# Nanobody variants against CEMIP

Target sequence, from human CEMIP (UniProt Q8WUJ3): NDFAYIEVDGKKYPSSEDGIQVVVIDGNQGRVVSHTSFRNSILQGIPWQLFNYVATIPDNSIVLMASKGRYVSRGPWTRVLEKLGADRGLKLKEQMAFVGFKGSFRPIWVTLDTEDHKAKIFQVVPIPVVKKKKL

Starting nanobody (VHH) sequence: QVQLVESGGGLVQPGGSLRLSCAASGFTFSDHEMIWVRQAPGKGPEWIAYIYDSGDTLRDDSTKGRFTISRDNAKNTLYLQMTSLKPEDTALYYCARGWSVKSKHDVRGPGTQVTVSS

Co-folded model of the target and the binder:
Amino acid sequence: NDFAYIEVDGKKYPSSEDGIQVVVIDGNQGRVVSHTSFRNSILQGIPWQLFNYVATIPDNSIVLMASKGRYVSRGPWTRVLEKLGADRGLKLKEQMAFVGFKGSFRPIWVTLDTEDHKAKIFQVVPIPVVKKKKL
Amino acid sequence: QVQLVESGGGLVQPGGSLRLSCAASGFTFSDHEMIWVRQAPGKGPEWIAYIYDSGDTLRDDSTKGRFTISRDNAKNTLYLQMTSLKPEDTALYYCARGWSVKSKHDVRGPGTQVTVSS
């Protein structure tokens, strides 16, 4: 993957290692509160570091994820995507981009794009994030 | 104390079958997702199969359906049924806990050796 970054309100968060990168945004105020990457060695085995990280993300957080380079696209780490709103059993391709949510409901803007060449999401998320009654 | 103990490994001929068991104690087994992992000498760990607390499973395509993970929550036991074994399946097999909201206490067993050789 030639371009692997996450952009929030004009600010880019690049990644230096193959794997996945994660940006967490407070859903009440819309501020980025962390940016972390997980290299392939963490993703390939038992991904306790990633599991621990996601478990500690506060409720009502927007969680952005994007692949960098040749990432590990299978394995137990993908369970994290389901915890953040992705459909169960989804197969990841060579690239992925994801907008997820840590909380007790699934906003309609939660989305995963996974493709062999390029995965990209552009999304506008209303702040504060609230449960909507329509649908 | 939290503990996982594997059993059922051994020497088996190519084409053979083995059933591995992982006995859990010290925690509420039915609340946890579980993983089988193997590690061959000189190689990094390789996940094999994952089972959700619901009983649904995820498995690595590299075994081409030859390995099946299952659980018996009444017996606090995780299983790996292996069939059509090949020499490249020779490895130390161990079980581990998967997703947990309190995952700061990484837990795996010491493993059971599986050797596939004629």

Residues are numbered sequentially along each chain, without an antibody numbering scheme. Every structure and outcome here is computed, and none comes from a binding measurement.

One side of the target site is largely nonpolar, with Ile46, Trp48, Phe51, Val54 and Ala55. The other is a charged stretch, with Arg74, Arg79, Glu82, Lys83 and Arg88 alongside Gly75 and Pro76. The starting binder covers the nonpolar side with CDR3 and nearby framework residues. On the charged side, its Glu33, Asp56 and Asp61 pair with target Arg79, Arg88 and Arg74 respectively.

Each variant is built from and compared with the working design, the best one so far.

## 1. Leu58 to Ile and Gly98 to Trp

With binder Leu58 changed to Ile in CDR2 and Gly98 to Trp in CDR3, predicted affinity falls. Leu58 rests against target Gly75, while Gly98 only grazes target Phe51. The variant has no reliable pose. An indole may be too bulky where there was no side chain, but the two mutations cannot be judged separately. The starting sequence remains the working design.

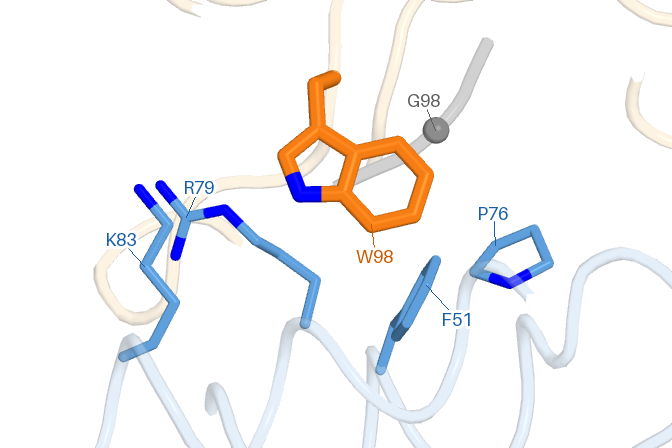
Gly98 to Trp near target Phe51, Pro76, Arg79 and Lys83, with the old side chain gray, the new one orange and target residues blue. Each close-up shows one of several predicted models, with close polar atoms joined by dashes; the text follows the consensus of the predictions, so the two can differ.

## 2. Leu58 to Tyr and Val101 to Tyr

Mutating binder Leu58 and Val101 both to Tyr gives lower predicted affinity. Two aromatic rings replace smaller aliphatic groups, one lying on target Gly75 and the other, in CDR3, just reaching target Ala55. The complex is too uncertain to show whether either ring fits, and neither is kept.

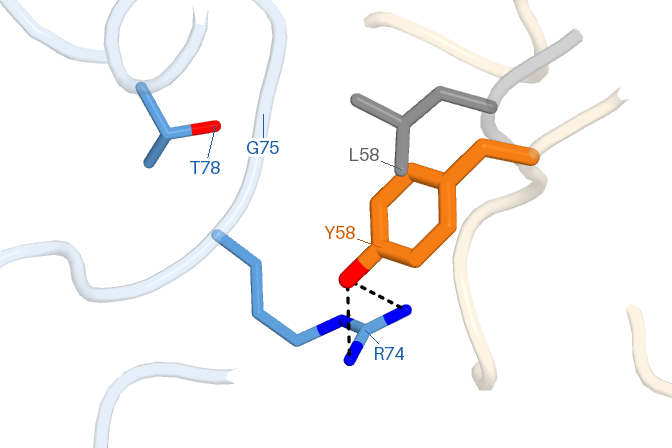
Leu58 to Tyr, with target Arg74, Gly75 and Thr78.

## 3. Leu58 to Met and Val101 to Glu

Binder Leu58 goes to Met and Val101 to Glu, and predicted affinity rises. The flexible Met58 keeps the contact with target Gly75, and Glu101 brushes target Ala55 and Lys102. Binder Arg59 gains a backbone hydrogen bond to target Arg74, while binder Arg97 loses one to target Trp48 and binder Ala96 leaves target Ile46.

An added carboxylate may suit this basic site, though neither mutation can take the credit alone. Both enter the working design.

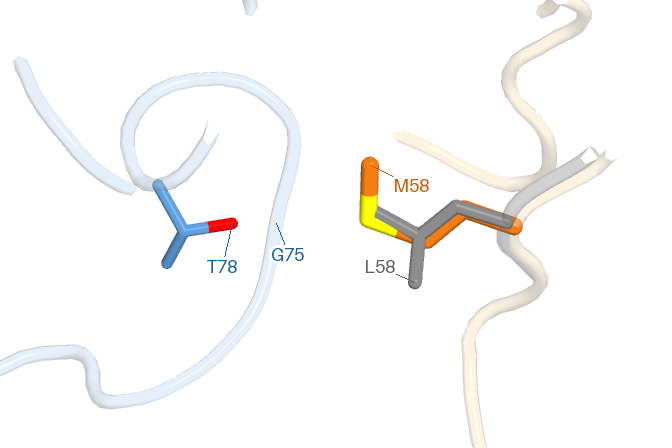
Leu58 to Met, with target Gly75 and Thr78.

## 4. Tyr50 to Arg

Changing binder Tyr50 to Arg in CDR2 makes predicted affinity fall sharply. The tyrosine lies against target Pro76 and Arg79, and the variant finds no dependable pose. A likely reason is that arginine removes a well-fitted ring and brings positive charge toward another arginine. Tyr50 stays.

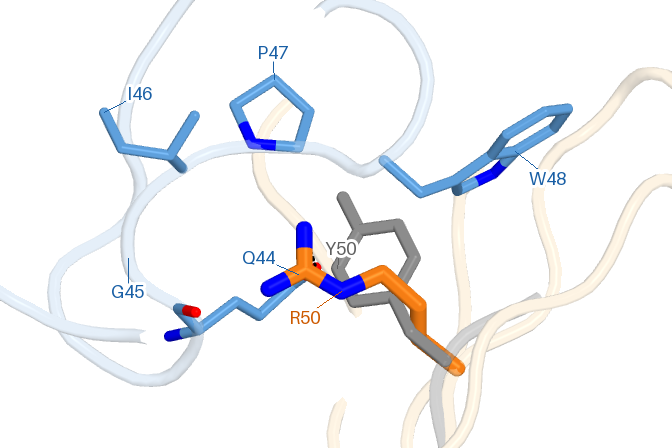
Tyr50 to Arg, with the old binder laid onto the new pose beside target Gln44, Gly45, Ile46, Pro47 and Trp48.

## 5. Tyr52 to Phe

After the mutation of binder Tyr52 to Phe, predicted affinity is much lower. This CDR2 tyrosine contacts target Arg79, Glu82 and Arg88 and hydrogen bonds to Glu82. Phenylalanine lacks only the hydroxyl, which suggests that a polar tip matters among these charged residues, although the new contacts cannot be trusted. The mutation is dropped.

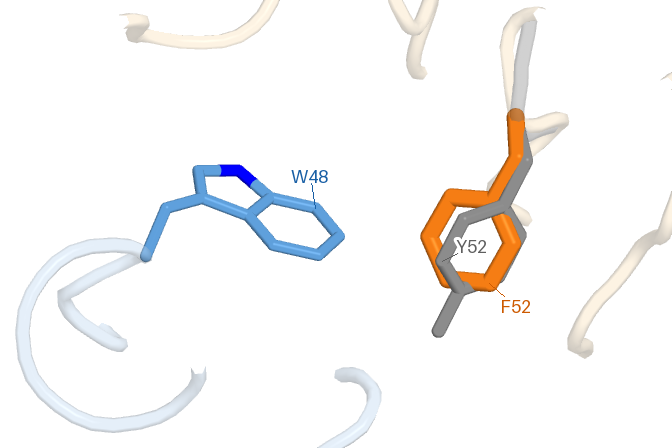
Tyr52 to Phe, with the old binder superposed on the new pose near target Trp48.

## 6. Met58 to Leu and Gly98 to Lys

Returning binder Met58 to Leu while changing Gly98 to Lys brings a large fall in predicted affinity. Beforehand, Met58 sits on target Gly75 and Gly98 skims target Phe51; afterwards, no convincing complex forms. Since the starting design accommodates Leu58, suspicion leans toward Lys98. As with tryptophan, there may be too little room, or the loop may need glycine's flexibility. The working design is unchanged.

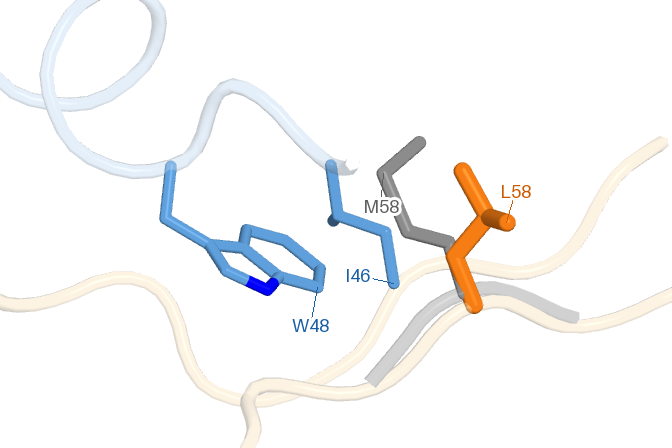
Met58 to Leu, with the old binder overlaid on the new pose near target Ile46 and Trp48.

## 7. Tyr50 to Trp and Met58 to Leu

This variant pairs binder Tyr50 to Trp with Met58 to Leu, and its predicted affinity is far lower. The old side chains cover target Gly75, Pro76 and Arg79, while the placement of the new ones is uncertain. The larger indole may fit poorly in the tyrosine's space, but the second mutation could contribute. Neither is carried forward.

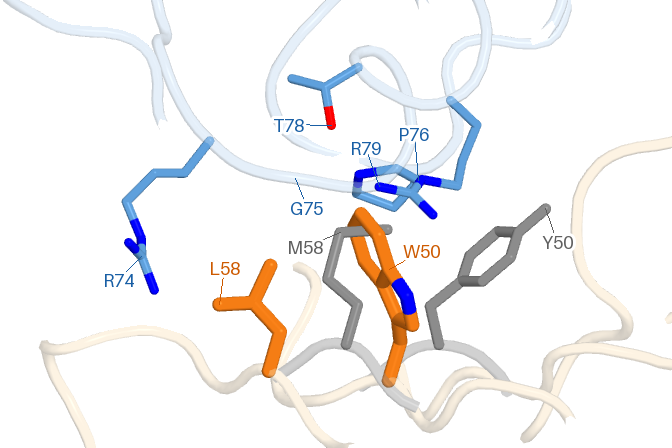
Tyr50 to Trp and Met58 to Leu, with target Arg74, Gly75, Pro76, Thr78 and Arg79.

## 8. Lys104 to Tyr

When binder Lys104 in CDR3 becomes Tyr, predicted affinity is higher. Both residues make only glancing contact with target Asn52, so the local contacts do not explain the gain. Elsewhere, binder framework Tyr94 settles against target Ile46. Removing a positive charge from a binder that faces a basic site may also help. Tyr104 joins the working design.

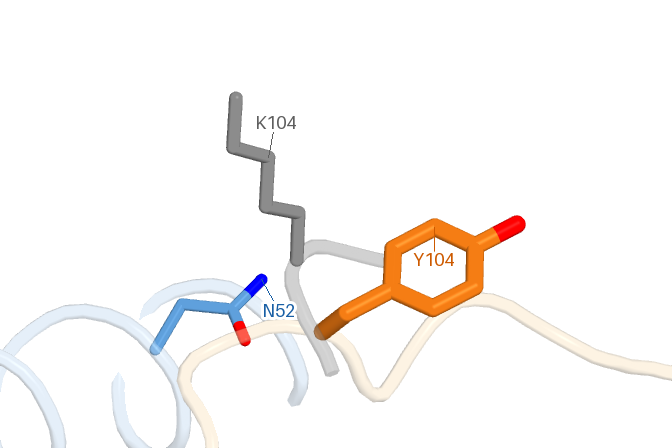
Lys104 to Tyr, with target Asn52.

## 9. Glu33 to Thr

Mutating binder Glu33 to Thr in CDR1 lowers predicted affinity greatly. Glutamate lies along target Arg79 and forms a salt bridge with it. Short, neutral threonine cannot supply that charge pair, which plausibly explains why the variant lacks a well-defined pose. It is set aside.

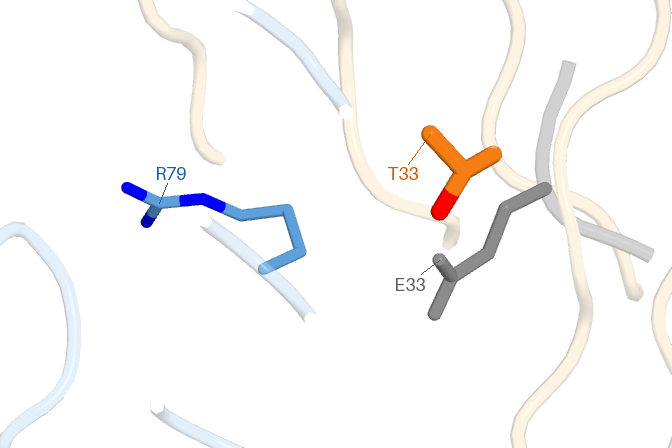
Glu33 to Thr, with target Arg79.

## 10. Tyr52 to Trp

With binder Tyr52 changed to Trp, predicted affinity falls. The indole still lies against target Arg79 and Arg88, but the contact and hydrogen bond with target Glu82 are gone. Binder Trp47 also loses touch with target Arg74. New packing of binder Asp56 against target Arg88 and binder Ser103 against target Thr56 apparently fails to compensate. The working design keeps tyrosine.

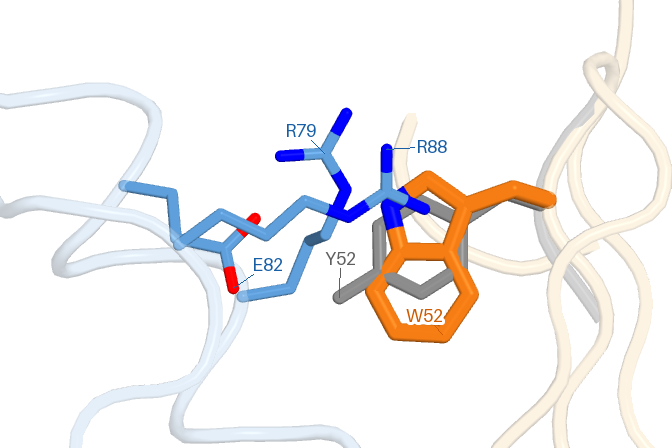
Tyr52 to Trp, with target Arg79, Glu82 and Arg88.

## 11. Glu33 to Asn

Binder Glu33 goes to Asn, and predicted affinity falls steeply. The salt bridge to target Arg79 is no longer possible, and the binder cannot be placed with confidence. Asparagine can form hydrogen bonds, so this result, like that for threonine, suggests that polarity without charge is insufficient. The mutation is discarded.

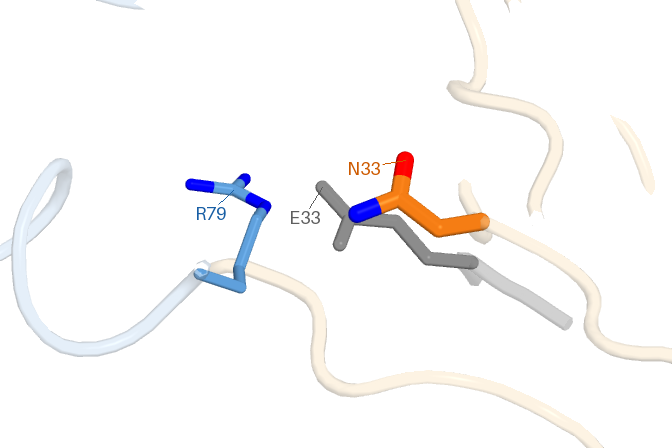
Glu33 to Asn, with target Arg79.

## 12. Glu33 to Asp

Shortening binder Glu33 to Asp raises predicted affinity. The salt bridge to target Arg79 survives, although packing against that arginine does not. Binder Trp47 and Met58 also lose their respective contacts with target Arg74 and Gly75.

The contrast with similarly sized asparagine points to the charge as the key feature. The contacts do not show why aspartate beats glutamate, though a shorter side chain may give up less freedom on binding. Asp33 enters the working design.

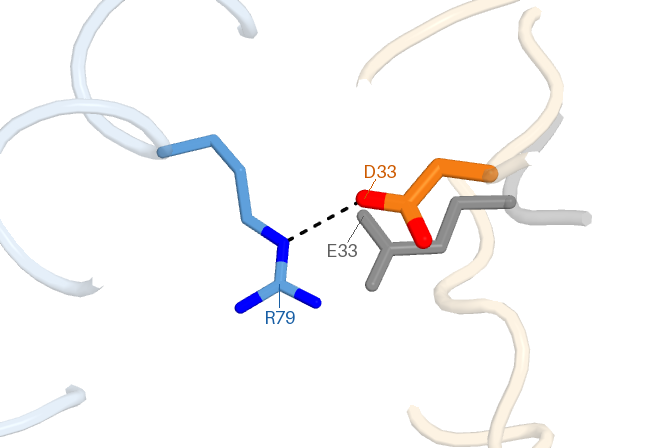
Glu33 to Asp, with target Arg79.

## 13. Asp33 to Gly

Changing binder Asp33 to Gly leaves predicted affinity much lower. The bridge to target Arg79 disappears, and glycine makes no consistent contact. Binder Trp99 also comes away from target Val54, Arg79 and Val80. Binder framework residues Pro45 and Trp47 pick up contacts among target Gln44, Gly45 and Arg74, suggesting that the nanobody shifts without its acidic anchor. Asp33 is retained.

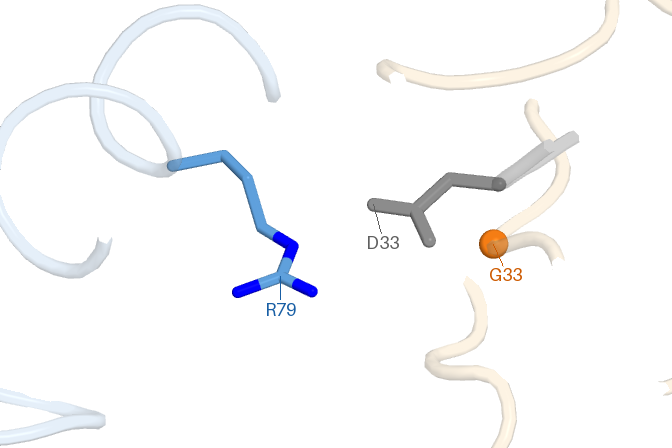
Asp33 to Gly, with target Arg79.

## 14. Tyr52 to Glu

For binder Tyr52 to Glu, predicted affinity is lower. Glutamate forms salt bridges with target Arg79 and Arg88, but it puts a negative charge near target Glu82, the tyrosine's hydrogen bond partner. Binder Asp53 gains a bridge to target Arg79 and binder Met58 regains target Gly75, while binder Ile35, Tyr50 and Ala96 lose packing against target Pro76, Arg79 and Ile46 respectively. Repulsion and lost packing appear to outweigh the new charge pairs, and Tyr52 stays.

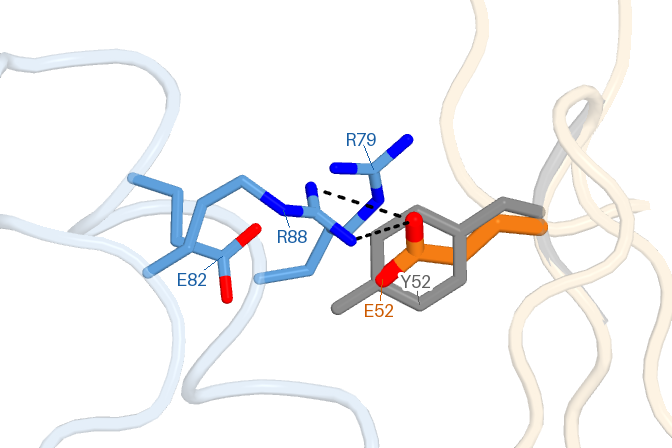
Tyr52 to Glu, with target Arg79, Glu82 and Arg88.

## The final design

The best design is variant 12, which carries Glu33 to Asp, Leu58 to Met, Val101 to Glu and Lys104 to Tyr. Its predicted affinity is far higher than that of the start, and its interface is modelled with moderate confidence.

Final sequence: QVQLVESGGGLVQPGGSLRLSCAASGFTFSDHDMIWVRQAPGKGPEWIAYIYDSGDTMRDDSTKGRFTISRDNAKNTLYLQMTSLKPEDTALYYCARGWSEKSYHDVRGPGTQVTVSS

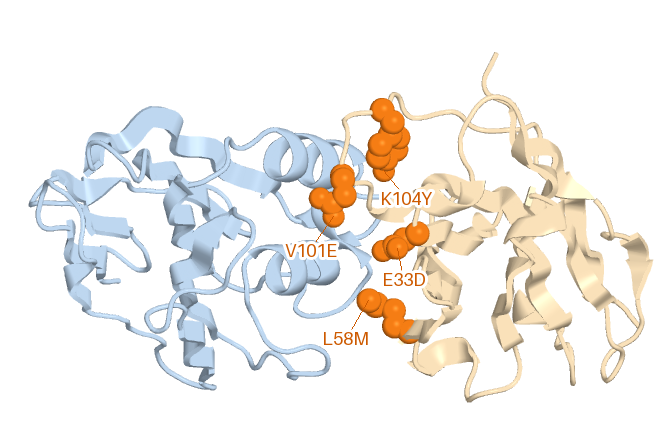
The whole final complex, with the target pale blue, the binder pale orange and side chains that differ from the start as orange spheres.

In this model, binder Glu101 forms a salt bridge with target Lys83, and binder Tyr104 lies against target Trp48 while making a backbone hydrogen bond to target Asn52. These contacts are not evident when the mutations first appear, so they are tentative explanations.

## What this target wants from a binder

The predictions favor acidic side chains facing the target's basic residues. The clearest case is binder position 33, opposite target Arg79, where Asp does best, Glu comes next and every neutral replacement tried does far worse. Binder Asp56, Asp61 and Glu101 extend the pattern to target Arg88, Arg74 and Lys83, though none is tested alone.

They also favor tyrosine at binder position 50, against target Pro76 and Arg79, and at position 52, where it combines ring packing with a hydrogen bond to target Glu82. Binder Trp99 spans the two helical stretches around target Phe51 and Val80, while binder Val37, Ala96, Tyr104, Asp106 and Arg108 cover target Ile46 and Trp48. Apart from position 104, these last roles rest on modelled contacts alone.

The predictions argue against removing the charge at binder position 33, replacing Tyr50 or Tyr52 even with another aromatic residue, and placing an acid beside target Glu82. Large side chains at binder position 98 also look unfavorable, although they appear only alongside other mutations.